Biochemist: What part of the target does this binder cover?

Structural biologist: A patch where a helix lies beside a strand, mixing hydrophobic side chains with charged ones. The target is a DUF503 domain-containing protein from Atribacterota, and the binder is a nanobody. Every structure and outcome here is a computed prediction, untested by experiment.

Biochemist: I have the sequences, each numbered sequentially rather than by an antibody scheme.

Target: MRIGAGQVLLSIPESFSLKDKRRIMNSIKQRLKNRFNLSVIEINPDIAWNQGLIGFACVGEDEMTVKHMIDQIGRFMEDDGRYEIIQFNIQIY

Starting nanobody: QLQLVESGGGLVQAGGSMRLSCAASRNIEYLDMGWHRQAPGKQRELVAKIEGTDLTYADSVKGRFTISRDNTKNTVYLQMNSLKVEDTAVYYCAAKVPYLTKLYWGQGTQVTVSS

The predicted pose of the binder on its target:
């Protein structure tokens, strides 16, 4: 069993308020939970109204399975036009 | 969205030198950056890339071209020395977030090497 953890820094140029940010971030988290078997949170939700930081974790049988799932998560997130991915930092345990 | 703008291209005689610049619209410190080129009738090919501290060059340009970056100016450079006619191409700046697959492209700058 291996664990994949990720931190994803997002720019959200269409967010002009904390309310906008919260709505967009909640949508992103829900879409991830709907598509993938992972745990996902928002980290440091007060960093900026036009930025977001998502943490996630997933499990797999082996490192290759975890890497494949992370690749799919990355491609899925790249297809969302509401934000731009600034950083996508991964650790496998 | 990340935007890349190339500059520094033009006409140069064979054996000459030229420096290309690529200005980015945001911090590039955490990006993989590179230069590609496309000659008429050919596919776009990698020329050089920088990934953290790792440098990669196409065999055809090793020893003649140098990629570098200045994170304080959000700018990537391609120093081209000992230019050959076969280096004639449109040169494109490219960027990628590590671990991801999407490439961001500039509009390109023409480099023409005359004999």
């Amino acid at each position: 069993m291996r664990i994949g953890a990720g931190q994803v820094l997002l720019s959200i140029p269409e967010s002009f308020s904390l309310k906008d940010k919260r709505r967009i971030m909640n949508s992103i988290k829900q879409r991830l939970k709907n598509r993938f078997n992972l745990s996902v949170i928002e980290i440091n939700p007060d960093i900026a109204w036009n930025q977001g930081l998502i943490g996630f974790a997933c499990v797999g049988e082996d490192e290759m399975t975890v890497k494949h799932m992370i690749d799919q998560i990355g491609r899925f997130m790249e297809d969302d036009g509401r934000y731009e991915i600034i950083q996508f930092n991964i650790q496998i345990y | 969205q990340l935007q890349l703008v190339e500059s520094g291209g033009g006409l140069v005689q064979a054996g000459g030198s030229m420096r290309l610049s690529c200005a980015a619209s945001r911090n590039i410190e955490y990006l993989d950056m590179g230069w590609h080129r496309q000659a008429p009738g050919k596919q776009r090919e990698l020329v050089a890339k920088i990934e953290g501290t790792d440098l990669t060059y196409a065999d055809s340009v090793k020893g003649r071209f140098t990629i570098s970056r200045d994170n304080t100016k959000n700018t990537v450079y391609l120093q081209m020395n000992s230019l050959k006619v076969e280096d004639t191409a449109v040169y494109y700046c490219a960027a990628k977030v590590p671990y991801l697959t999407k490439l961001y492209w500039g509009q390109g700058t023409q480099v023409t090497v005359s004999s």

How do they meet?

Structural biologist: Mostly through the binder's CDR3 loop. Its V97, Y99 and L100 lie against the target's strand, while L100, T101 and K102 reach target E78 on the helix. From CDR1, R26 and Y30 also touch the strand, and the backbone of framework residues Q1 and L2 hydrogen-bonds to target E84.

Biochemist: What does the replacement R26H do?

Structural biologist: It is predicted to be tolerated, with no gain, so the starting design stays. Arginine forms a salt bridge with target E84 and rests against I86. Histidine makes no lasting contact, and binder Y30 also leaves target Q87. That suggests the salt bridge is dispensable.

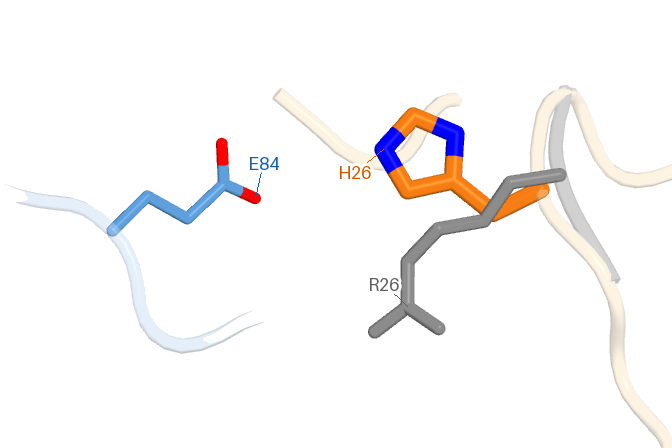
R26H beside target E84, with the old binder laid onto the new pose, the old side chain in gray, the new one in orange and the target in blue. Dashes in these pictures mark polar contacts in a single prediction; the text goes by what most predictions agree on, which may be fewer bonds.

Biochemist: And K102R, in CDR3?

Structural biologist: This mutant is predicted to bind better and becomes the best design so far. Lysine engages target E78 only through its backbone, whereas arginine lies against E78 and forms salt bridges with it and D79. Its broad guanidinium group probably suits these neighboring carboxylates well enough to offset the like charge of target R75 nearby.

Elsewhere, the backbone of binder T101 gains a hydrogen bond to target D71, binder Y99 reaches target N89, and binder L100 leaves target I85. Binder R26 trades its contacts with target E84 and I86 for a hydrogen bond to the I85 backbone.

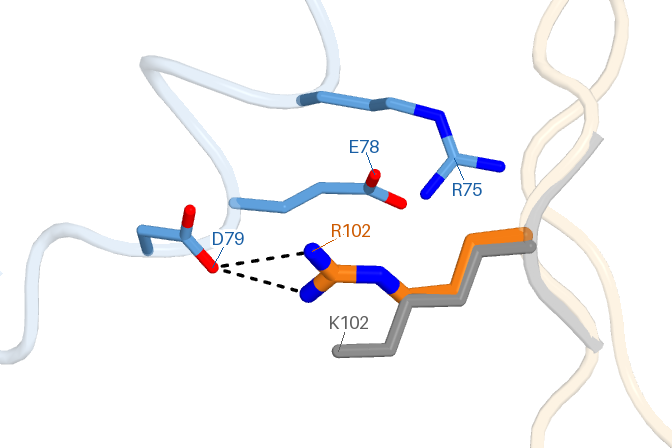
K102R with target R75, E78 and D79, the old binder laid onto the new pose.

Biochemist: With R102 in place, how does Y104P fare?

Structural biologist: It is predicted to be very damaging. This CDR3 tyrosine hydrogen-bonds to target E78, and with proline the nanobody cannot be placed reliably. Proline removes the hydroxyl and constrains the backbone, and either could be responsible.

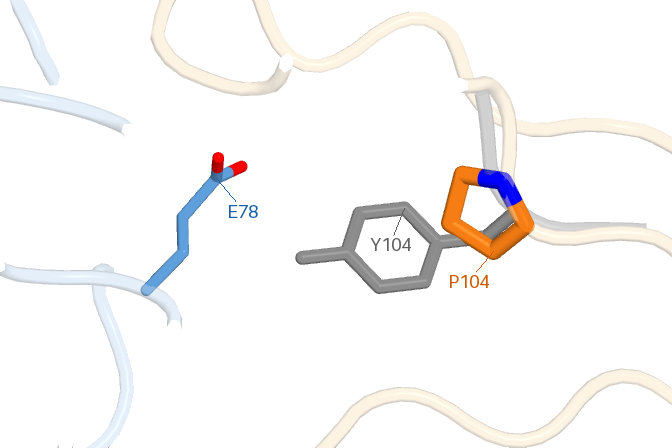
Y104P near target E78, the mutant laid onto the earlier design's pose.

Biochemist: What about T101S?

Structural biologist: Predicted binding is about the same, so threonine stays. Serine keeps the backbone and side-chain hydrogen bonds to target D71, but loses threonine's packing there and its hydrogen bond to target R75. Those extras appear to matter little while the hydroxyl remains.

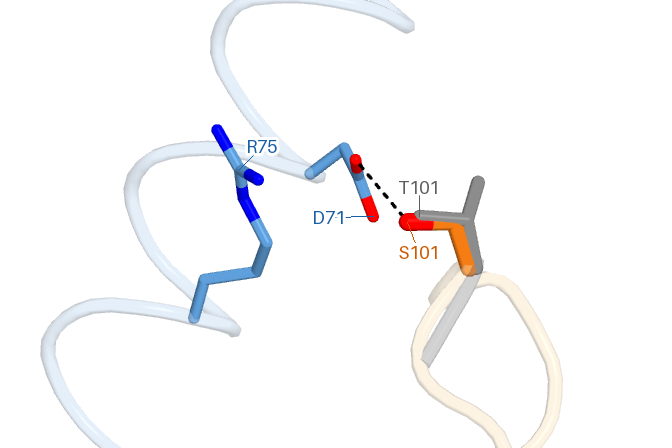
T101S with target D71 and R75.

Biochemist: How does R102Y come out?

Structural biologist: It is predicted to bind far worse, with no dependable arrangement on the target. Tyrosine can donate a hydrogen bond, but being neutral it cannot replace arginine's salt bridges to target E78 and D79, which is the likely cost.

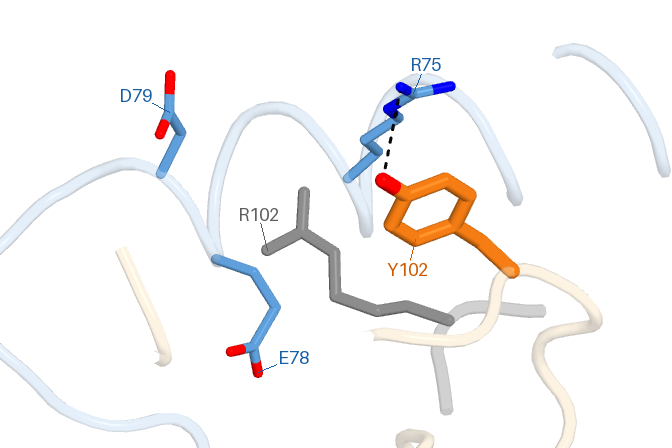
R102Y with target R75, E78 and D79.

Biochemist: And P98F, earlier in the same loop?

Structural biologist: That replacement is predicted to be severely damaging. Proline only grazes target F88, yet with phenylalanine the binder's position becomes uncertain, so lost contacts hardly explain it. Perhaps proline holds CDR3 in shape, or the larger ring has no room.

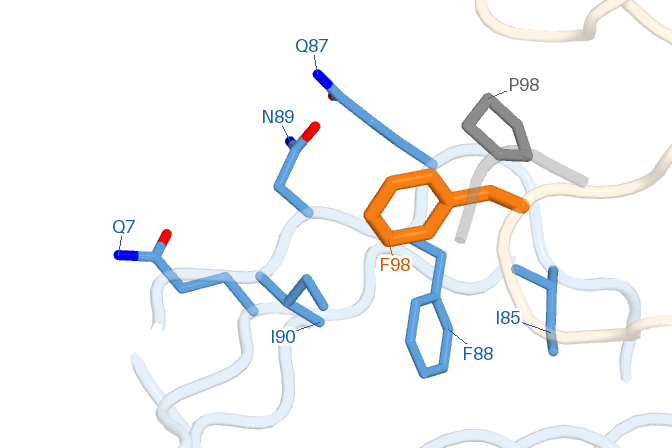
P98F among target Q7, I85, Q87, F88, N89 and I90, the mutant laid onto the earlier design's pose.

Biochemist: What happens with Y104N?

Structural biologist: The mutant is predicted to bind worse. Tyrosine's hydrogen bond to target E78 goes, and asparagine finds no stable partner, presumably because it is too short. Binder T101 also loses its hydrogen bonds to target D71, and binder Y99 leaves target N89. New contacts from binder L2, R26 and V97 along the target's strand do not appear to compensate.

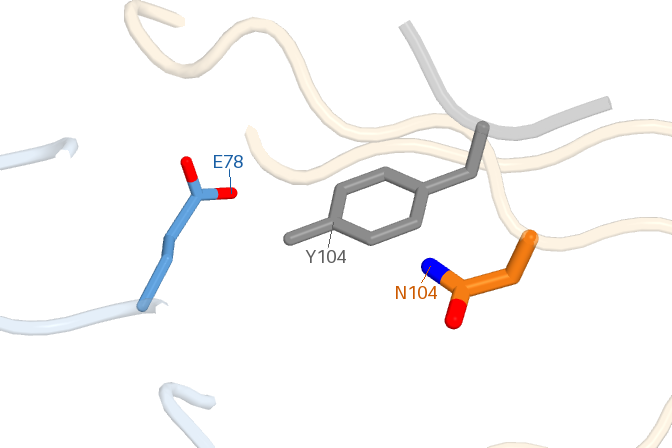
Y104N beside target E78.

Biochemist: What does R102F do?

Structural biologist: It is predicted to bind much worse, and no trustworthy complex emerges. Phenylalanine offers only a nonpolar ring where arginine pairs with target E78 and D79. As with tyrosine, bulk seems no substitute for positive charge.

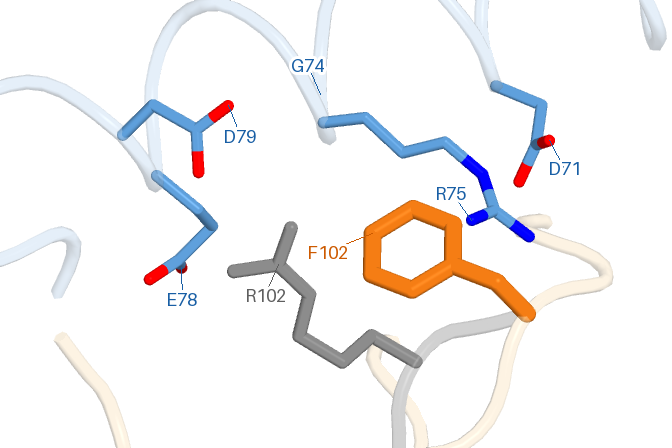
R102F with target D71, G74, R75, E78 and D79.

Biochemist: How about L100A?

Structural biologist: This is predicted to be highly damaging. Leucine spans the target's helix and strand, touching G74, E78 and F88, while the alanine mutant has no clear placement. Glycine's lack of a side chain leaves room on a helix surface, and alanine is probably too small to fill it.

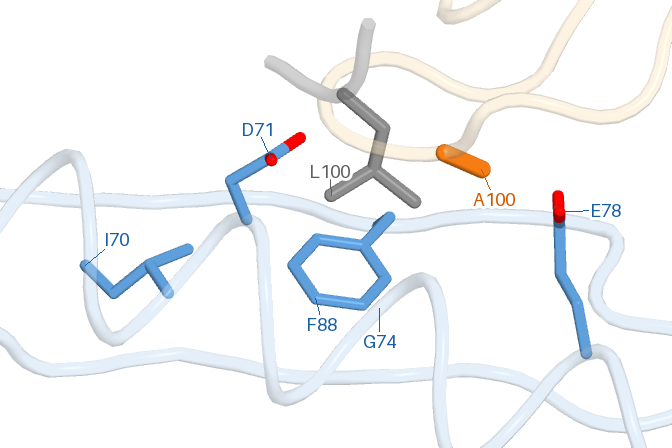
L100A with target I70, D71, G74, E78 and F88.

Biochemist: And Y30R, over in CDR1?

Structural biologist: Worse binding is predicted. Tyrosine rests against target Q87, whereas arginine merely brushes Q87 and N89. Binder Q1, L2 and R26 pick up contacts around target E84 and I86, but R26 loses its hydrogen bond to target I85. Binder Y99 also leaves target N89, and binder T101 loses its backbone bond to target D71. A flexible, charged side chain may sit poorly here and shift the interface.

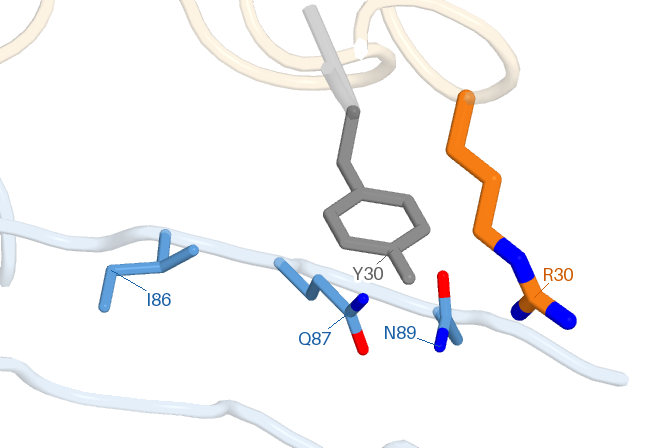
Y30R with target I86, Q87 and N89.

Biochemist: What comes of Y99V?

Structural biologist: It is predicted to be damaging. The CDR3 tyrosine stretches across target F88, N89 and I90, but valine reaches only I90, and binder V97 loses touch with target F88 too. A broad ring seems to cover this strand better than a short branched side chain.

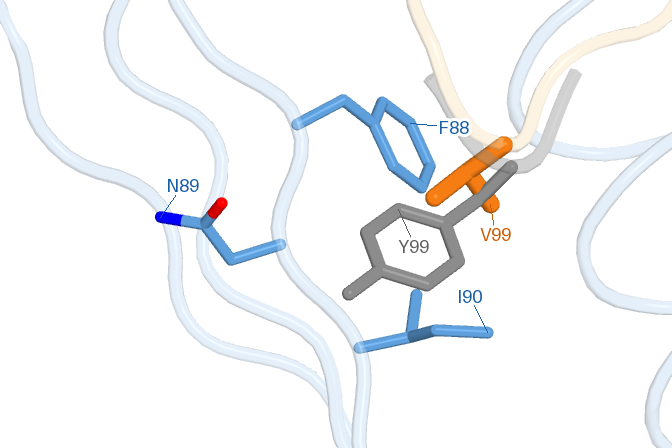
Y99V with target F88, N89 and I90.

Biochemist: How does L100I fare?

Structural biologist: It is predicted to be advantageous, and joins K102R in the best design so far. Isoleucine keeps leucine's contacts with target G74, E78 and F88 and adds R75. The two are the same size, so branching nearer the backbone may fit the helix better. Changes elsewhere could contribute: binder Y30 gains a hydrogen bond to target Q87 and binder Y104 settles against target E78, although binder Y99 leaves target N89.

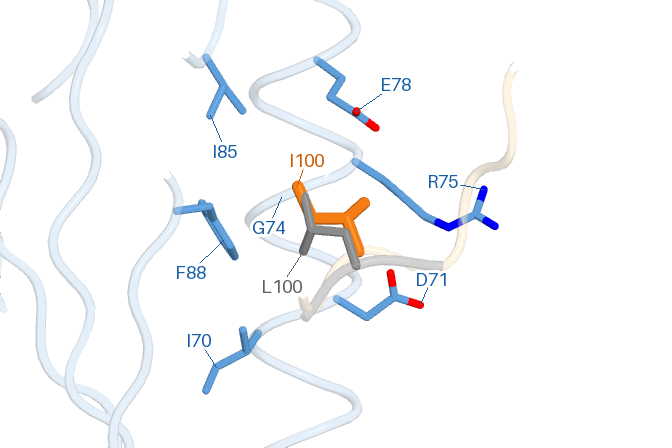
L100I with target I70, D71, G74, R75, E78, I85 and F88.

Biochemist: From there, what about I100Y?

Structural biologist: That mutant is predicted to bind far worse. Isoleucine nestles between the target's helix and F88, but with tyrosine the docking is unreliable. Its long, polar-tipped ring probably overfills the space that alanine would underfill.

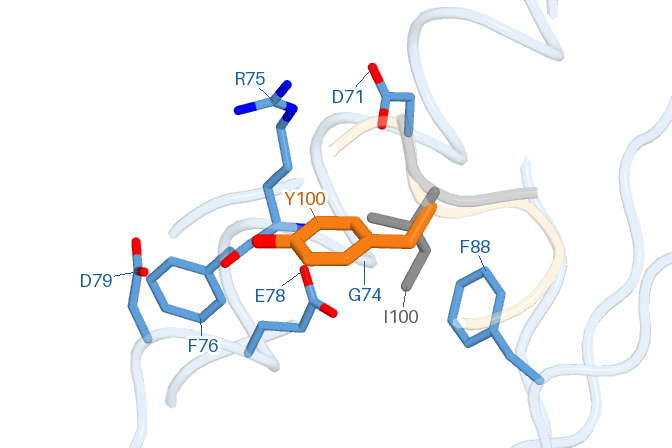
I100Y with target D71, G74, R75, F76, E78, D79 and F88, the mutant laid onto the earlier design's pose.

Biochemist: And V97H?

Structural biologist: Better binding is predicted, so it is carried forward with L100I and K102R. In the preceding design, this CDR3 valine touches only target F88. Histidine keeps that contact, lies against target I85 and hydrogen-bonds to its backbone. An exposed strand backbone offers polar groups that valine's side chain cannot use, which may explain the gain.

Meanwhile, binder Q1 gains a backbone hydrogen bond to target E84, binder Y99 trades target F88 for K67, and binder Y30 loses its hydrogen bond to target Q87.

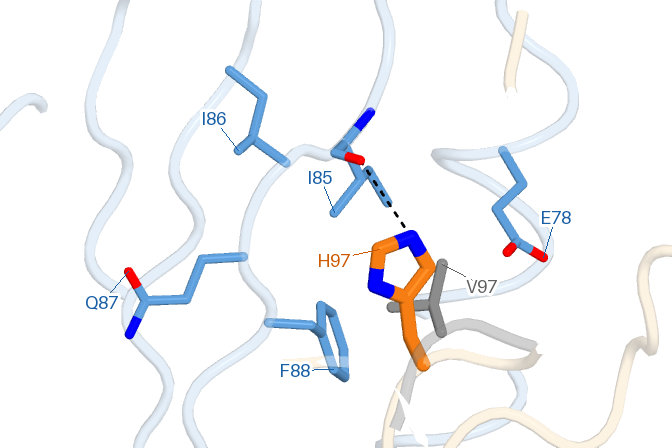
V97H with target E78, I85, I86, Q87 and F88.

Biochemist: What does R102S do in that design?

Structural biologist: It is predicted to be very damaging, leaving the binder without a convincing position. Serine is short and uncharged, so it cannot reproduce arginine's salt bridges to target E78 and D79. Polarity alone seems insufficient.

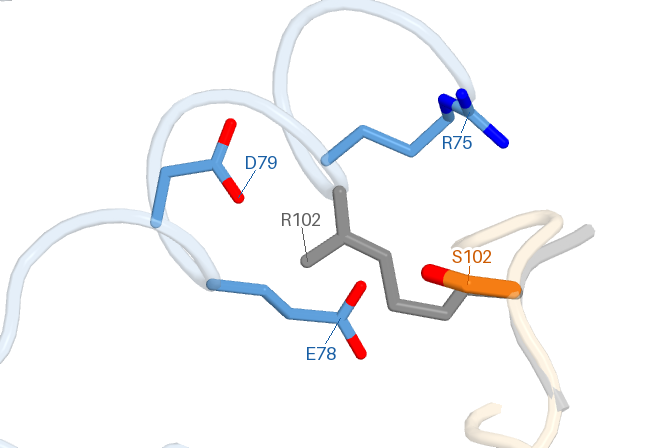
R102S with target R75, E78 and D79, the mutant laid onto the earlier design's pose.

Biochemist: How about T101V?

Structural biologist: Much worse binding is predicted, with no reliable complex. Valine has nearly threonine's shape, but a methyl replaces the hydroxyl that hydrogen-bonds to target D71 and R75. Since serine is tolerated in an earlier design, the hydroxyl looks like the essential part.

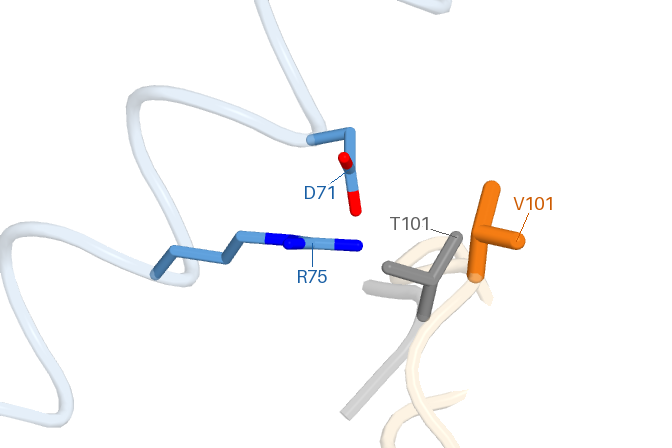
T101V with target D71 and R75.

Biochemist: And R102D?

Structural biologist: It is predicted to bind far worse, and its placement is uncertain. Aspartate removes the like-charge pairing with target R75, but puts a negative charge where arginine meets target E78 and D79. The acidic pair appears to govern what belongs here.

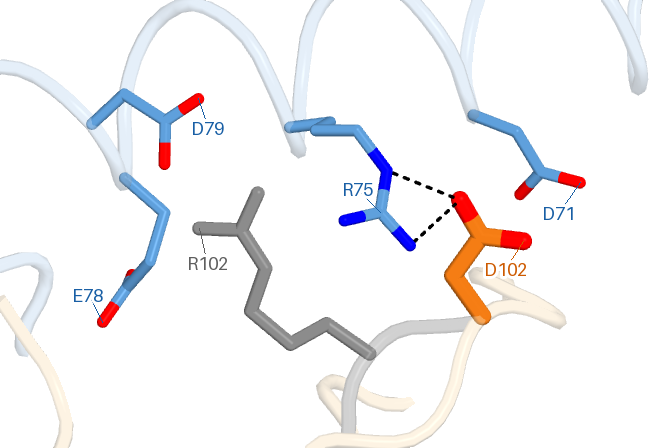
R102D with target D71, R75, E78 and D79.

Biochemist: What happens with Y30T?

Structural biologist: The replacement is predicted to be neutral, so tyrosine stays. Threonine rests against target Q87, as tyrosine does. Given that arginine only skims that residue, keeping the contact may matter more than having a ring.

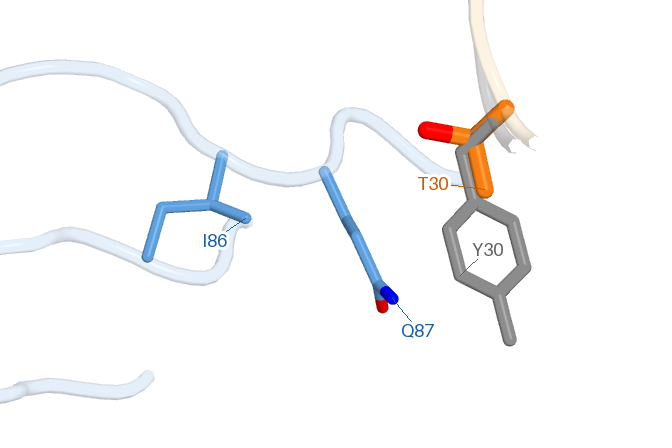
Y30T with target I86 and Q87.

Biochemist: Which design is best overall?

Structural biologist: V97H/L100I/K102R. It is predicted to bind far better than the starting nanobody, and its interface is modelled with confidence.

Its sequence is: QLQLVESGGGLVQAGGSMRLSCAASRNIEYLDMGWHRQAPGKQRELVAKIEGTDLTYADSVKGRFTISRDNTKNTVYLQMNSLKVEDTAVYYCAAKHPYITRLYWGQGTQVTVSS

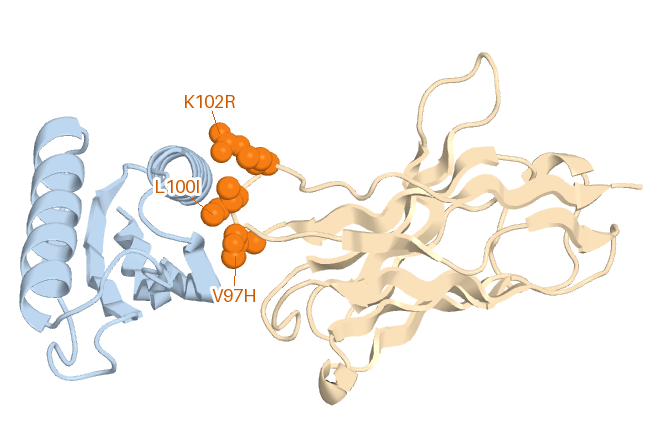
The whole final complex, with the target in pale blue, the binder in pale orange and the side chains of V97H/L100I/K102R as orange spheres.

Biochemist: So what does this target want from a binder?

Structural biologist: The predictions favor a CDR3 that engages both helix and strand. Toward the helix, that means arginine at binder position 102 for target E78 and D79, a small hydroxyl side chain at 101 for target D71, and tyrosine at 104 to reach target E78. Binder position 100 suits a medium aliphatic side chain between target G74 and F88, preferably isoleucine. Along the strand, they favor histidine at 97 for the backbone of target I85, proline at 98 and the broad tyrosine ring at 99.

CDR1 looks more forgiving, accepting histidine at 26 or threonine at 30, though not arginine at 30. In CDR3, the predictions argue against neutral or acidic residues at 102, losing the hydroxyl at 101, much smaller or larger side chains at 100, phenylalanine at 98, and shortening the tyrosines at 99 and 104.